# Side-chain variants of a minibinder against PhnG

The target is alpha-D-ribose 1-methylphosphonate 5-triphosphate synthase subunit PhnG from Rhizobium meliloti.

Target sequence: MMDAAKTSDDAGVAQRREGMRLLARATLGELSLAWDAIDDKPEVAPVRGPETGLVMVRGKIGGGGDPFNLGEATVSRATVRLSTGEVGHGQLLGTDKARARLAAIFDALFQSAAHRASVEALHEQVAARLDAEDRRKAEETAATRVDFFTMVRGED

Starting binder sequence: QNIVFKKDPHGNELGWEADFDDEWDGDDISEEEFELNQQVIAGMISDMIHEFFKNNVDIYVYNMTPEQLKIFIDFLENELHFRPLQ

Structure prediction before any mutation:
Amino acid sequence: MMDAAKTSDDAGVAQRREGMRLLARATLGELSLAWDAIDDKPEVAPVRGPETGLVMVRGKIGGGGDPFNLGEATVSRATVRLSTGEVGHGQLLGTDKARARLAAIFDALFQSAAHRASVEALHEQVAARLDAEDRRKAEETAATRVDFFTMVRGED
Amino acid sequence: QNIVFKKDPHGNELGWEADFDDEWDGDDISEEEFELNQQVIAGMISDMIHEFFKNNVDIYVYNMTPEQLKIFIDFLENELHFRPLQ
Repeated sequence: MMDAAKTSDDAGVAQRREGMRLLARATLGELSLAWDAIDDKPEVAPVRGPETGLVMVRGKIGGGGDPFNLGEATVSRATVRLSTGEVGHGQLLGTDKARARLAAIFDALFQSAAHRASVEALHEQVAARLDAEDRRKAEETAATRVDFFTMVRGED
Repeated sequence: QNIVFKKDPHGNELGWEADFDDEWDGDDISEEEFELNQQVIAGMISDMIHEFFKNNVDIYVYNMTPEQLKIFIDFLENELHFRPLQ
């Protein structure tokens, strides 16, 4: 029975993770319009942030040695609690704290049965825009090929 | 360990992770949610870096010329809000 419950939790966690990734790439306009459209909005309380900071980004080439530090990414983060009890997290690259707060709200709403369909619609909207942007960029890109240096352990 | 691996156009398996500091890890969120948050950022970074390689098929992660490195660094700074190591 633990295996069945774990499998269900894994699928649900994977869906939430993908949703959070899409929310991180949503525009302020997409998030704001979606929030405006939510009926019967729960009250939103801050738990932490919104705030902007740096995170270390490390890379690894599969089969290759140890991870290597690439640099620091600027991240805005927020955590909110809805009056209905759900806790949501928003995280995005850059300094837009307002988007981070809204992303956190939609992560919390995703966990609410009453609002899940609305959040899934927002996820689909963002995914469609990102896919359209990828197709346009691919059509415009000339095939240019160049090699990269690989950063290795002990670069000091 | 929240490394998200994907293959680049040359078949190289590339993984990326982002480490948050411990401050976010207090009593406010569980270890499971902290790891989820790290995975979300790592996945987004990995997706965007893999988009770079997809759109620059002649650039290999391990053999960049100085000009290619500049192209990659410019991408990181502009699209990932990156501060490269000094």

All structures and outcomes described here are computational predictions, not measurements.

## W16F

W16, in the binder's second strand, rests against target G59, F68 and L70. Here W16F raises predicted binding, and the candidate becomes the running best. F16 keeps the contacts with target G59 and L70 but gives up F68, while binder F5 gains target G62. The smaller ring may fit more easily beside the paired strands.

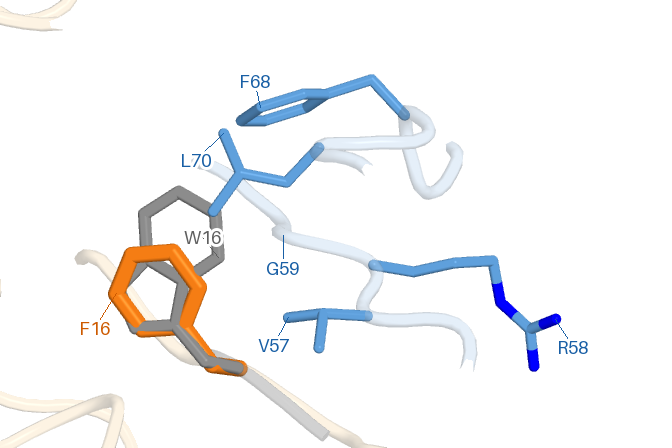
W16F near target V57, R58, G59, F68 and L70, with the old side chain in gray, the new one in orange and target residues in blue. Throughout, dashed lines are the polar contacts of just the one model drawn; only those that persist from model to model count as bonds in the text.

## R83Y

Binder loop residue R83 lies against target L54 and forms a backbone hydrogen bond with target E72. The binder bearing R83Y is predicted to stick to the target worse than the running best, and is set aside. Y83 retains both interactions, but neighboring F82 loses target G71. A flexible, positive side chain may suit the surroundings of the acidic E72 better than a neutral ring.

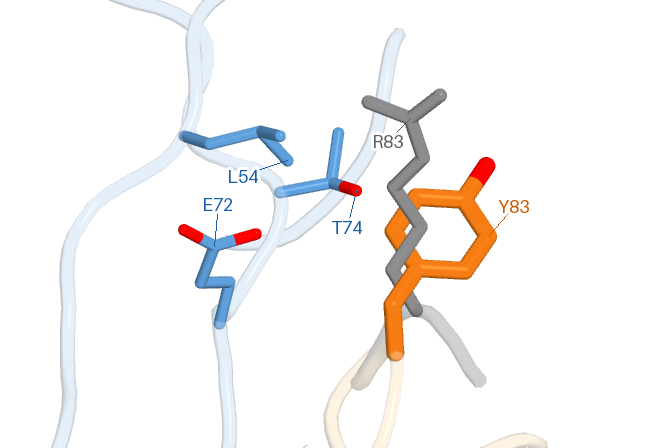
R83Y beside target L54, E72 and T74.

## E23D

E23 hydrogen-bonds to target R48 through its backbone. The loop mutation E23D in the binder leaves computed binding about as it is, and is not kept. D23 makes the same bond, which presumably depends little on side-chain length.

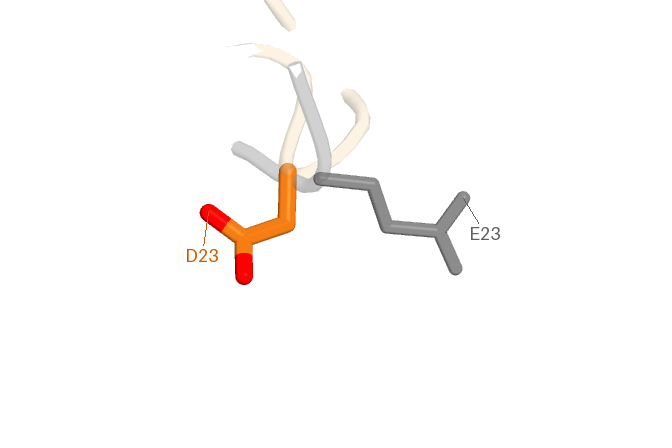
E23D, with no target residue close enough to be drawn.

## V57D

The binder's V57 sits in a loop touching target R145. With V57D applied, binding is expected to be maintained, and valine stays. D57 forms a salt bridge with that arginine, while binder Q39 and V40 lose packing against target R17 and R21. The new ion pair may only just repay the cost of taking its charges out of water.

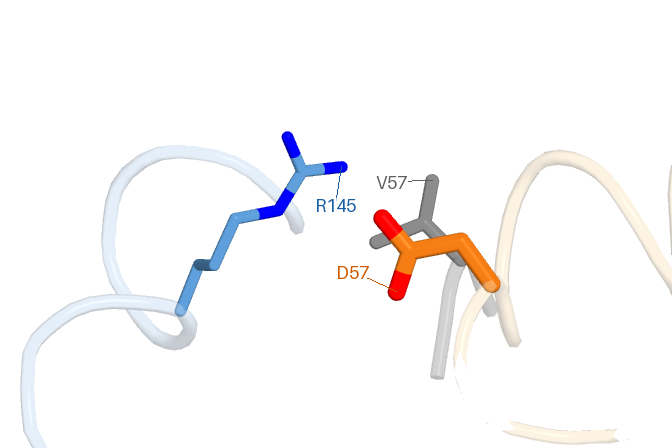
V57D beside target R145.

## D47E

D47, on the binder's first helix, forms a salt bridge with target R21. D47E likely makes a looser binder than the running best, according to the prediction, and is dropped. E47 preserves the bridge, but binder Q39 loses its hold on target R17. Accommodating the longer side chain may shift the helix.

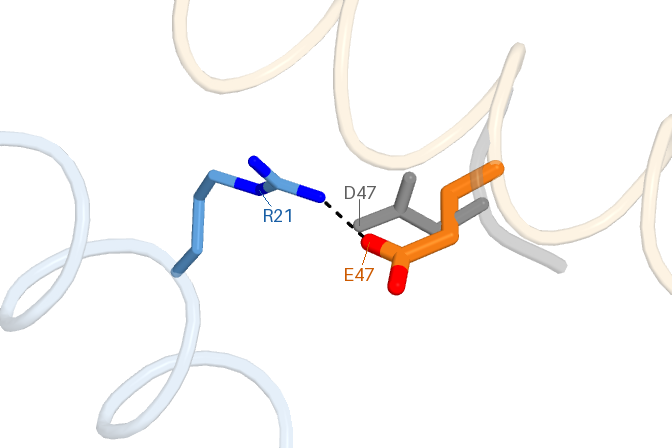
D47E beside target R21.

## D22G/M44I

Binder loop residue D22 has no lasting target contact, whereas M44, on the first helix, lies against target A24, R25 and L93. With D22G/M44I, the modelled binder appears to bind less tightly, and neither mutation is kept.

The G22 backbone bonds to target R77, and I44 exchanges target R25 for R21. The backbone bond between binder E13 and target G62 disappears. A more flexible loop or a β-branched residue in the helix could be responsible, but their effects cannot be separated.

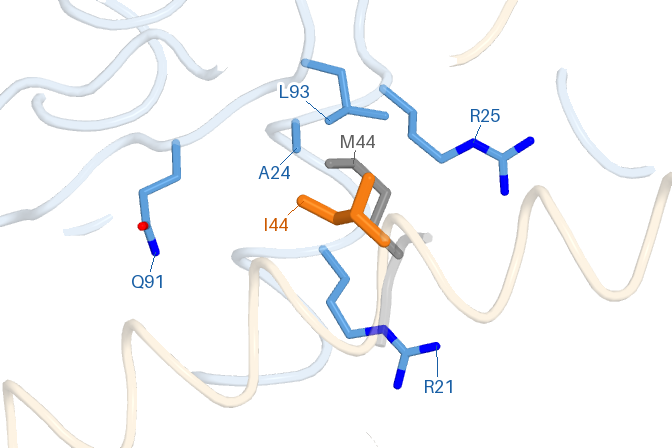
M44I among target R21, A24, R25, Q91 and L93.

## D19I/H81Y

Binder strand residue D19 pairs with the backbone of target M56 and forms a salt bridge with R58. Binder loop residue H81 bonds to target T74 and touches L93 and G94. Here D19I/H81Y lowers predicted binding, so the running best stands.

The backbone bonds survive and Y81 keeps the histidine's partners, but I19 can only lean against target R58. Loss of the charge pair is a plausible cause, although the larger ring may also contribute.

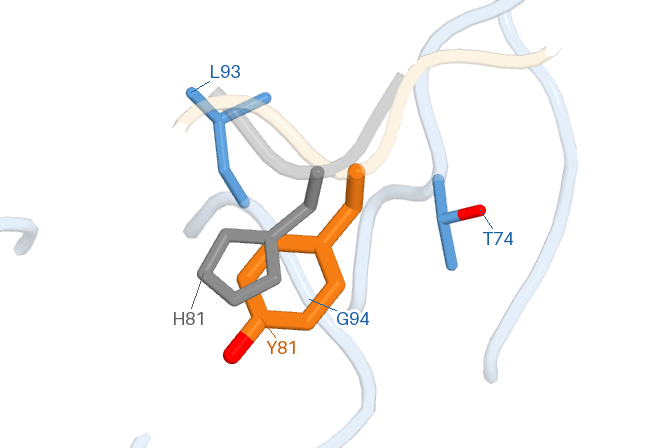
H81Y near target T74, L93 and G94.

## V57P/R83K

In the binder's loops, V57 touches target R145, and R83 meets target L54 and the backbone of E72. The binder bearing V57P/R83K is predicted to stick better than the running best, and both mutations are carried forward.

P57 only grazes target T141 and R145, and K83 reproduces the arginine's interactions, so the contacts do not explain the gain. Proline may stiffen its loop while lysine preserves a useful charge, but neither can be credited alone.

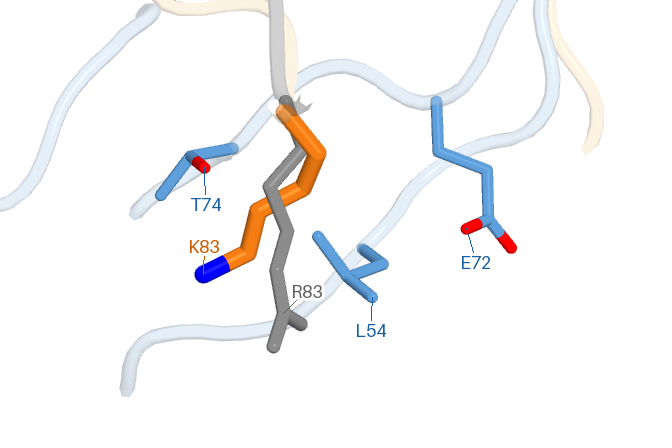
R83K beside target L54, E72 and T74.

## D19E/D47E

Binder D19, in the second strand, and D47, in the first helix, form salt bridges with target R58 and R21, respectively. The double mutation D19E/D47E weakens computed binding and is not adopted.

Both bridges persist and E47 also reaches target R25, yet binder V40 loses contact with target R21. The result agrees with that of D47E alone and suggests that an added salt bridge need not make up for disturbed packing.

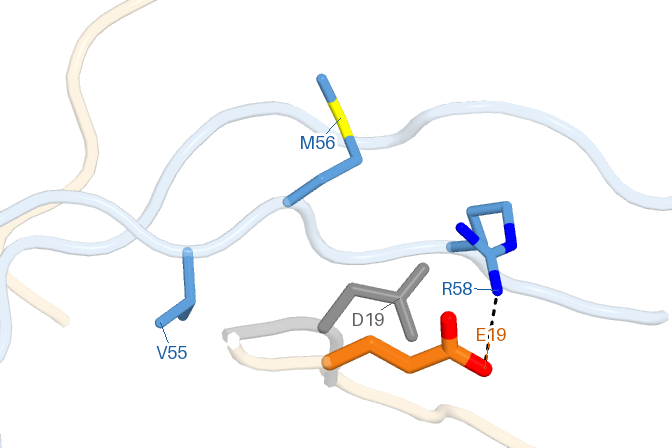
D19E near target V55, M56 and R58.

## F5Y/I45Y

Binder loop residue F5 touches target K60 and G62, while I45, on the first helix, sits against target V57 and L93. With F5Y/I45Y applied, predicted binding is greatly reduced, and the pair is discarded.

Y5 hydrogen-bonds to the backbone of target G62, and Y45 adds target A73, but binder V40 loses target R17 and R21. A bulky, polar-tipped ring on this nonpolar patch may displace the helix, though neither mutation is isolated.

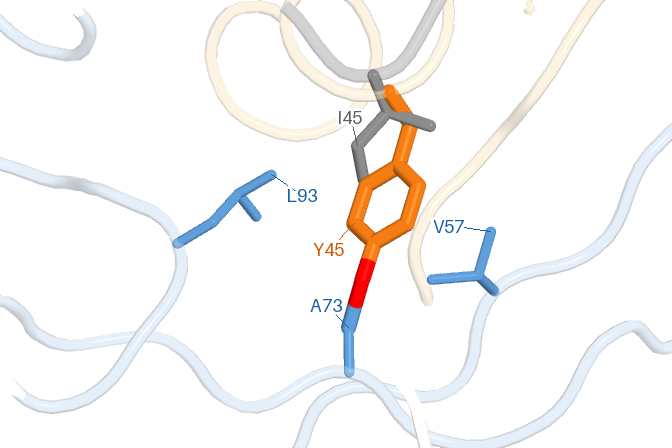
I45Y among target V57, A73 and L93.

## L76M

L76, on the binder's second helix, nestles against target L70. L76M is predicted to make a far looser binder than the running best, so leucine stays. M76 scarcely reaches that target leucine, and binder I3, F20 and M44 lose contacts elsewhere. Branched leucine probably provides a fit that the flexible, linear methionine cannot, even though both are hydrophobic.

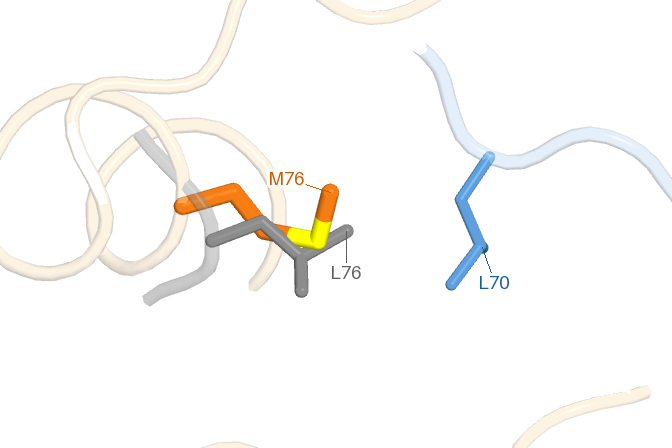
L76M beside target L70.

## F5Q

The ring of binder F5 lies along target K60 and G62. With F5Q, the modelled binder appears to bind about as tightly, and the running best is unchanged. Q5 still touches target K60 and hydrogen-bonds to the backbone of both residues. Polar bonds seem able to stand in for aromatic packing here.

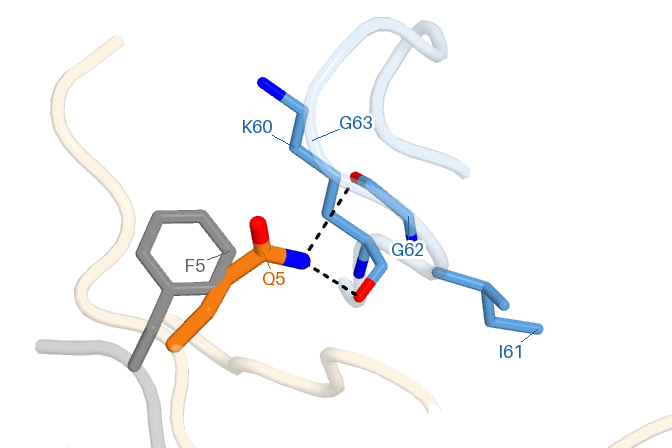
F5Q alongside target K60, I61, G62 and G63.

## W24Q

Binder loop residue W24 spreads over target R48, E51, R77 and A78, with a backbone bond to R48. Here W24Q keeps predicted binding steady and is not carried forward. Q24 trades those contacts for a hydrogen bond to target R48, while binder D22 and D27 gain salt bridges with target R77 and R48. The acidic loop may compensate for the missing ring.

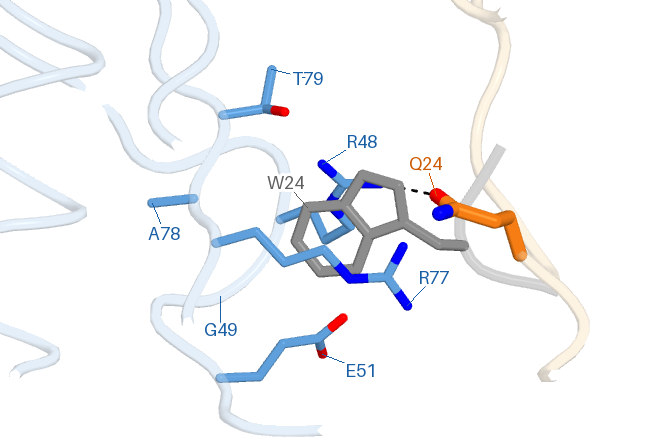
W24Q near target R48, E51, R77 and A78.

## E51I

The binder's E51, on the first helix, forms a salt bridge with target R25 but also sits against the like-charged target D134. The binder bearing E51I is expected to stick worse than the running best, and glutamate is retained. I51 makes no lasting target contact, and binder M44 loses target L92 and L93. Relief from the repulsion apparently does not repay the lost bridge and packing.

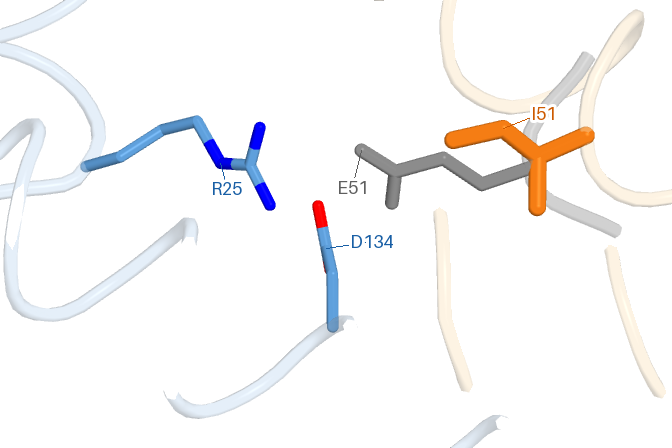
E51I near target R25 and D134.

## N55H

N55 touches target K137. The first-helix mutation N55H in the binder slightly strengthens predicted binding and joins the running best.

H55 hydrogen-bonds to target D134, lies against D134, K137 and A138, and makes a backbone bond to T141. Binder K54 gains a salt bridge with target D134, and binder E51 is no longer close to that acid. Fuller engagement of this target helix probably accounts for the small gain.

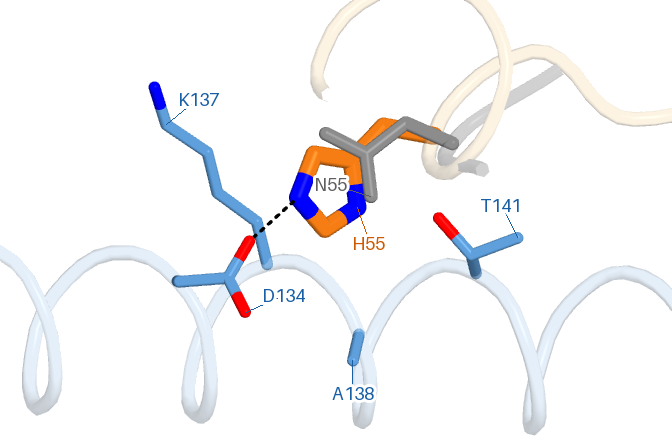
N55H among target D134, K137, A138 and T141.

## W24Y

In the running best, binder W24 contacts target R48, E51 and R77. With W24Y applied, computed binding is maintained, and tryptophan stays. Y24 touches and hydrogen-bonds to both arginines, while binder E17 loses its salt bridge with target R58. As with glutamine, new polar interactions seem to balance what is lost.

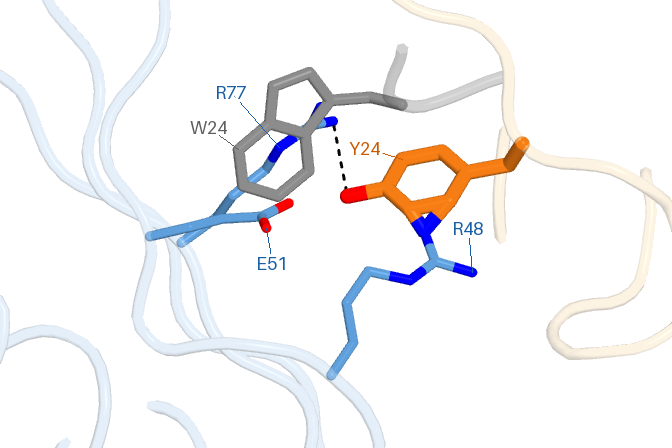
W24Y near target R48, E51 and R77, with the old binder laid onto the new pose.

## D21P

Binder loop residue D21 makes only glancing contact with target L54. D21P is predicted to make a tighter binder, and this candidate becomes the running best.

P21 itself merely brushes target L54 and V55, but binder W24 shifts its packing from target R48 and E51 to G53, V55 and V75. Proline may act indirectly, shaping the loop so that the tryptophan meets a less polar surface.

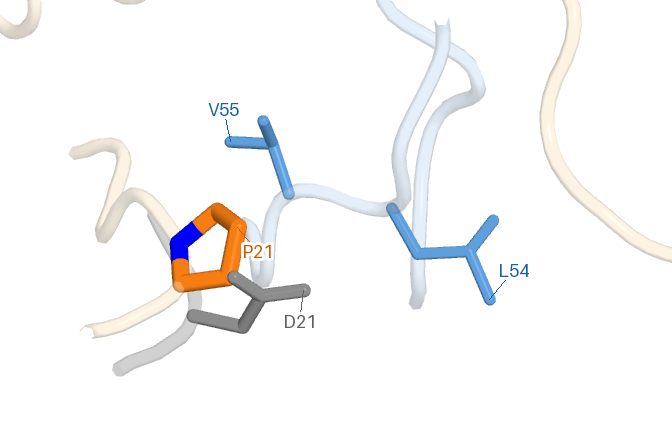
D21P beside target L54 and V55.

## L85A

L85, near the binder's C-terminus, lightly touches target L70 and G71. With L85A, the modelled binder appears to bind just as tightly, and the mutation is not kept. A85 has no persistent target contact, which suggests that the leucine contributes little.

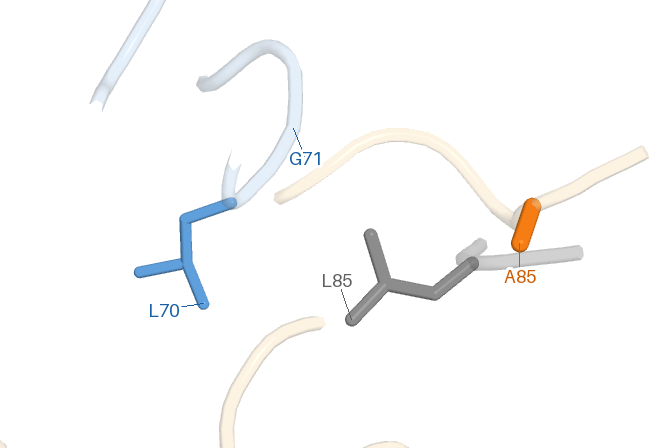
L85A near target L70 and G71.

## D19E

Binder strand residue D19 bonds to the backbone of target M56 and pairs with the charge of R58. Here D19E keeps predicted binding steady, leaving the running best in place. E19 preserves both interactions, so either acid seems to serve. This points to D47E as the likelier liability in D19E/D47E, although the surrounding sequence now differs.

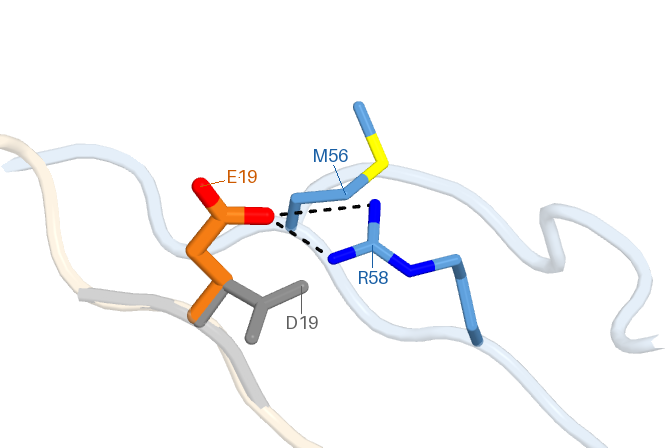
D19E beside target M56 and R58.

## W16F/D21P/N55H/V57P/R83K

The best candidate overall carries these five mutations. Its predicted binding is far better than that of the starting design, and its interface is modelled with confidence.

Final binder sequence: QNIVFKKDPHGNELGFEADFPDEWDGDDISEEEFELNQQVIAGMISDMIHEFFKHNPDIYVYNMTPEQLKIFIDFLENELHFKPLQ

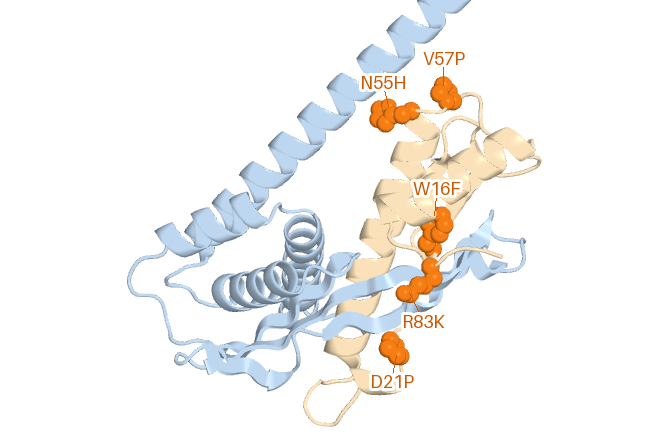
The final complex, with the target in pale blue, the binder in pale orange and side chains that differ from the start as orange spheres.

## What PhnG wants from a binder

The predictions favor a framework of backbone hydrogen bonds, in which binder E13, G15, E17 and D19 pair with target G62, K60, R58 and M56, and binder H81 and K83 with target T74 and E72. Around it, they favor closely fitted nonpolar side chains: binder F16, L76 and F82 against target L70, and binder M44 and I45 against target L93.

Acidic side chains at binder positions 19, 47 and 51 complement target R58, R21 and R25, with aspartate preferred at 47. Histidine at binder position 55 adds a little near target D134. Proline is favored at binder position 21, as is proline at 57 together with lysine at 83. Binder positions 5, 23, 24 and 85 tolerate the single mutations tried.

The predictions argue most strongly against L76M and the F5Y/I45Y pair. They also disfavor tryptophan at binder position 16, R83Y, D47E, E51I, and the pairs D22G/M44I and D19I/H81Y. Overall, they favor side chains that fit their own site while leaving the surrounding packing and charge pairs well placed.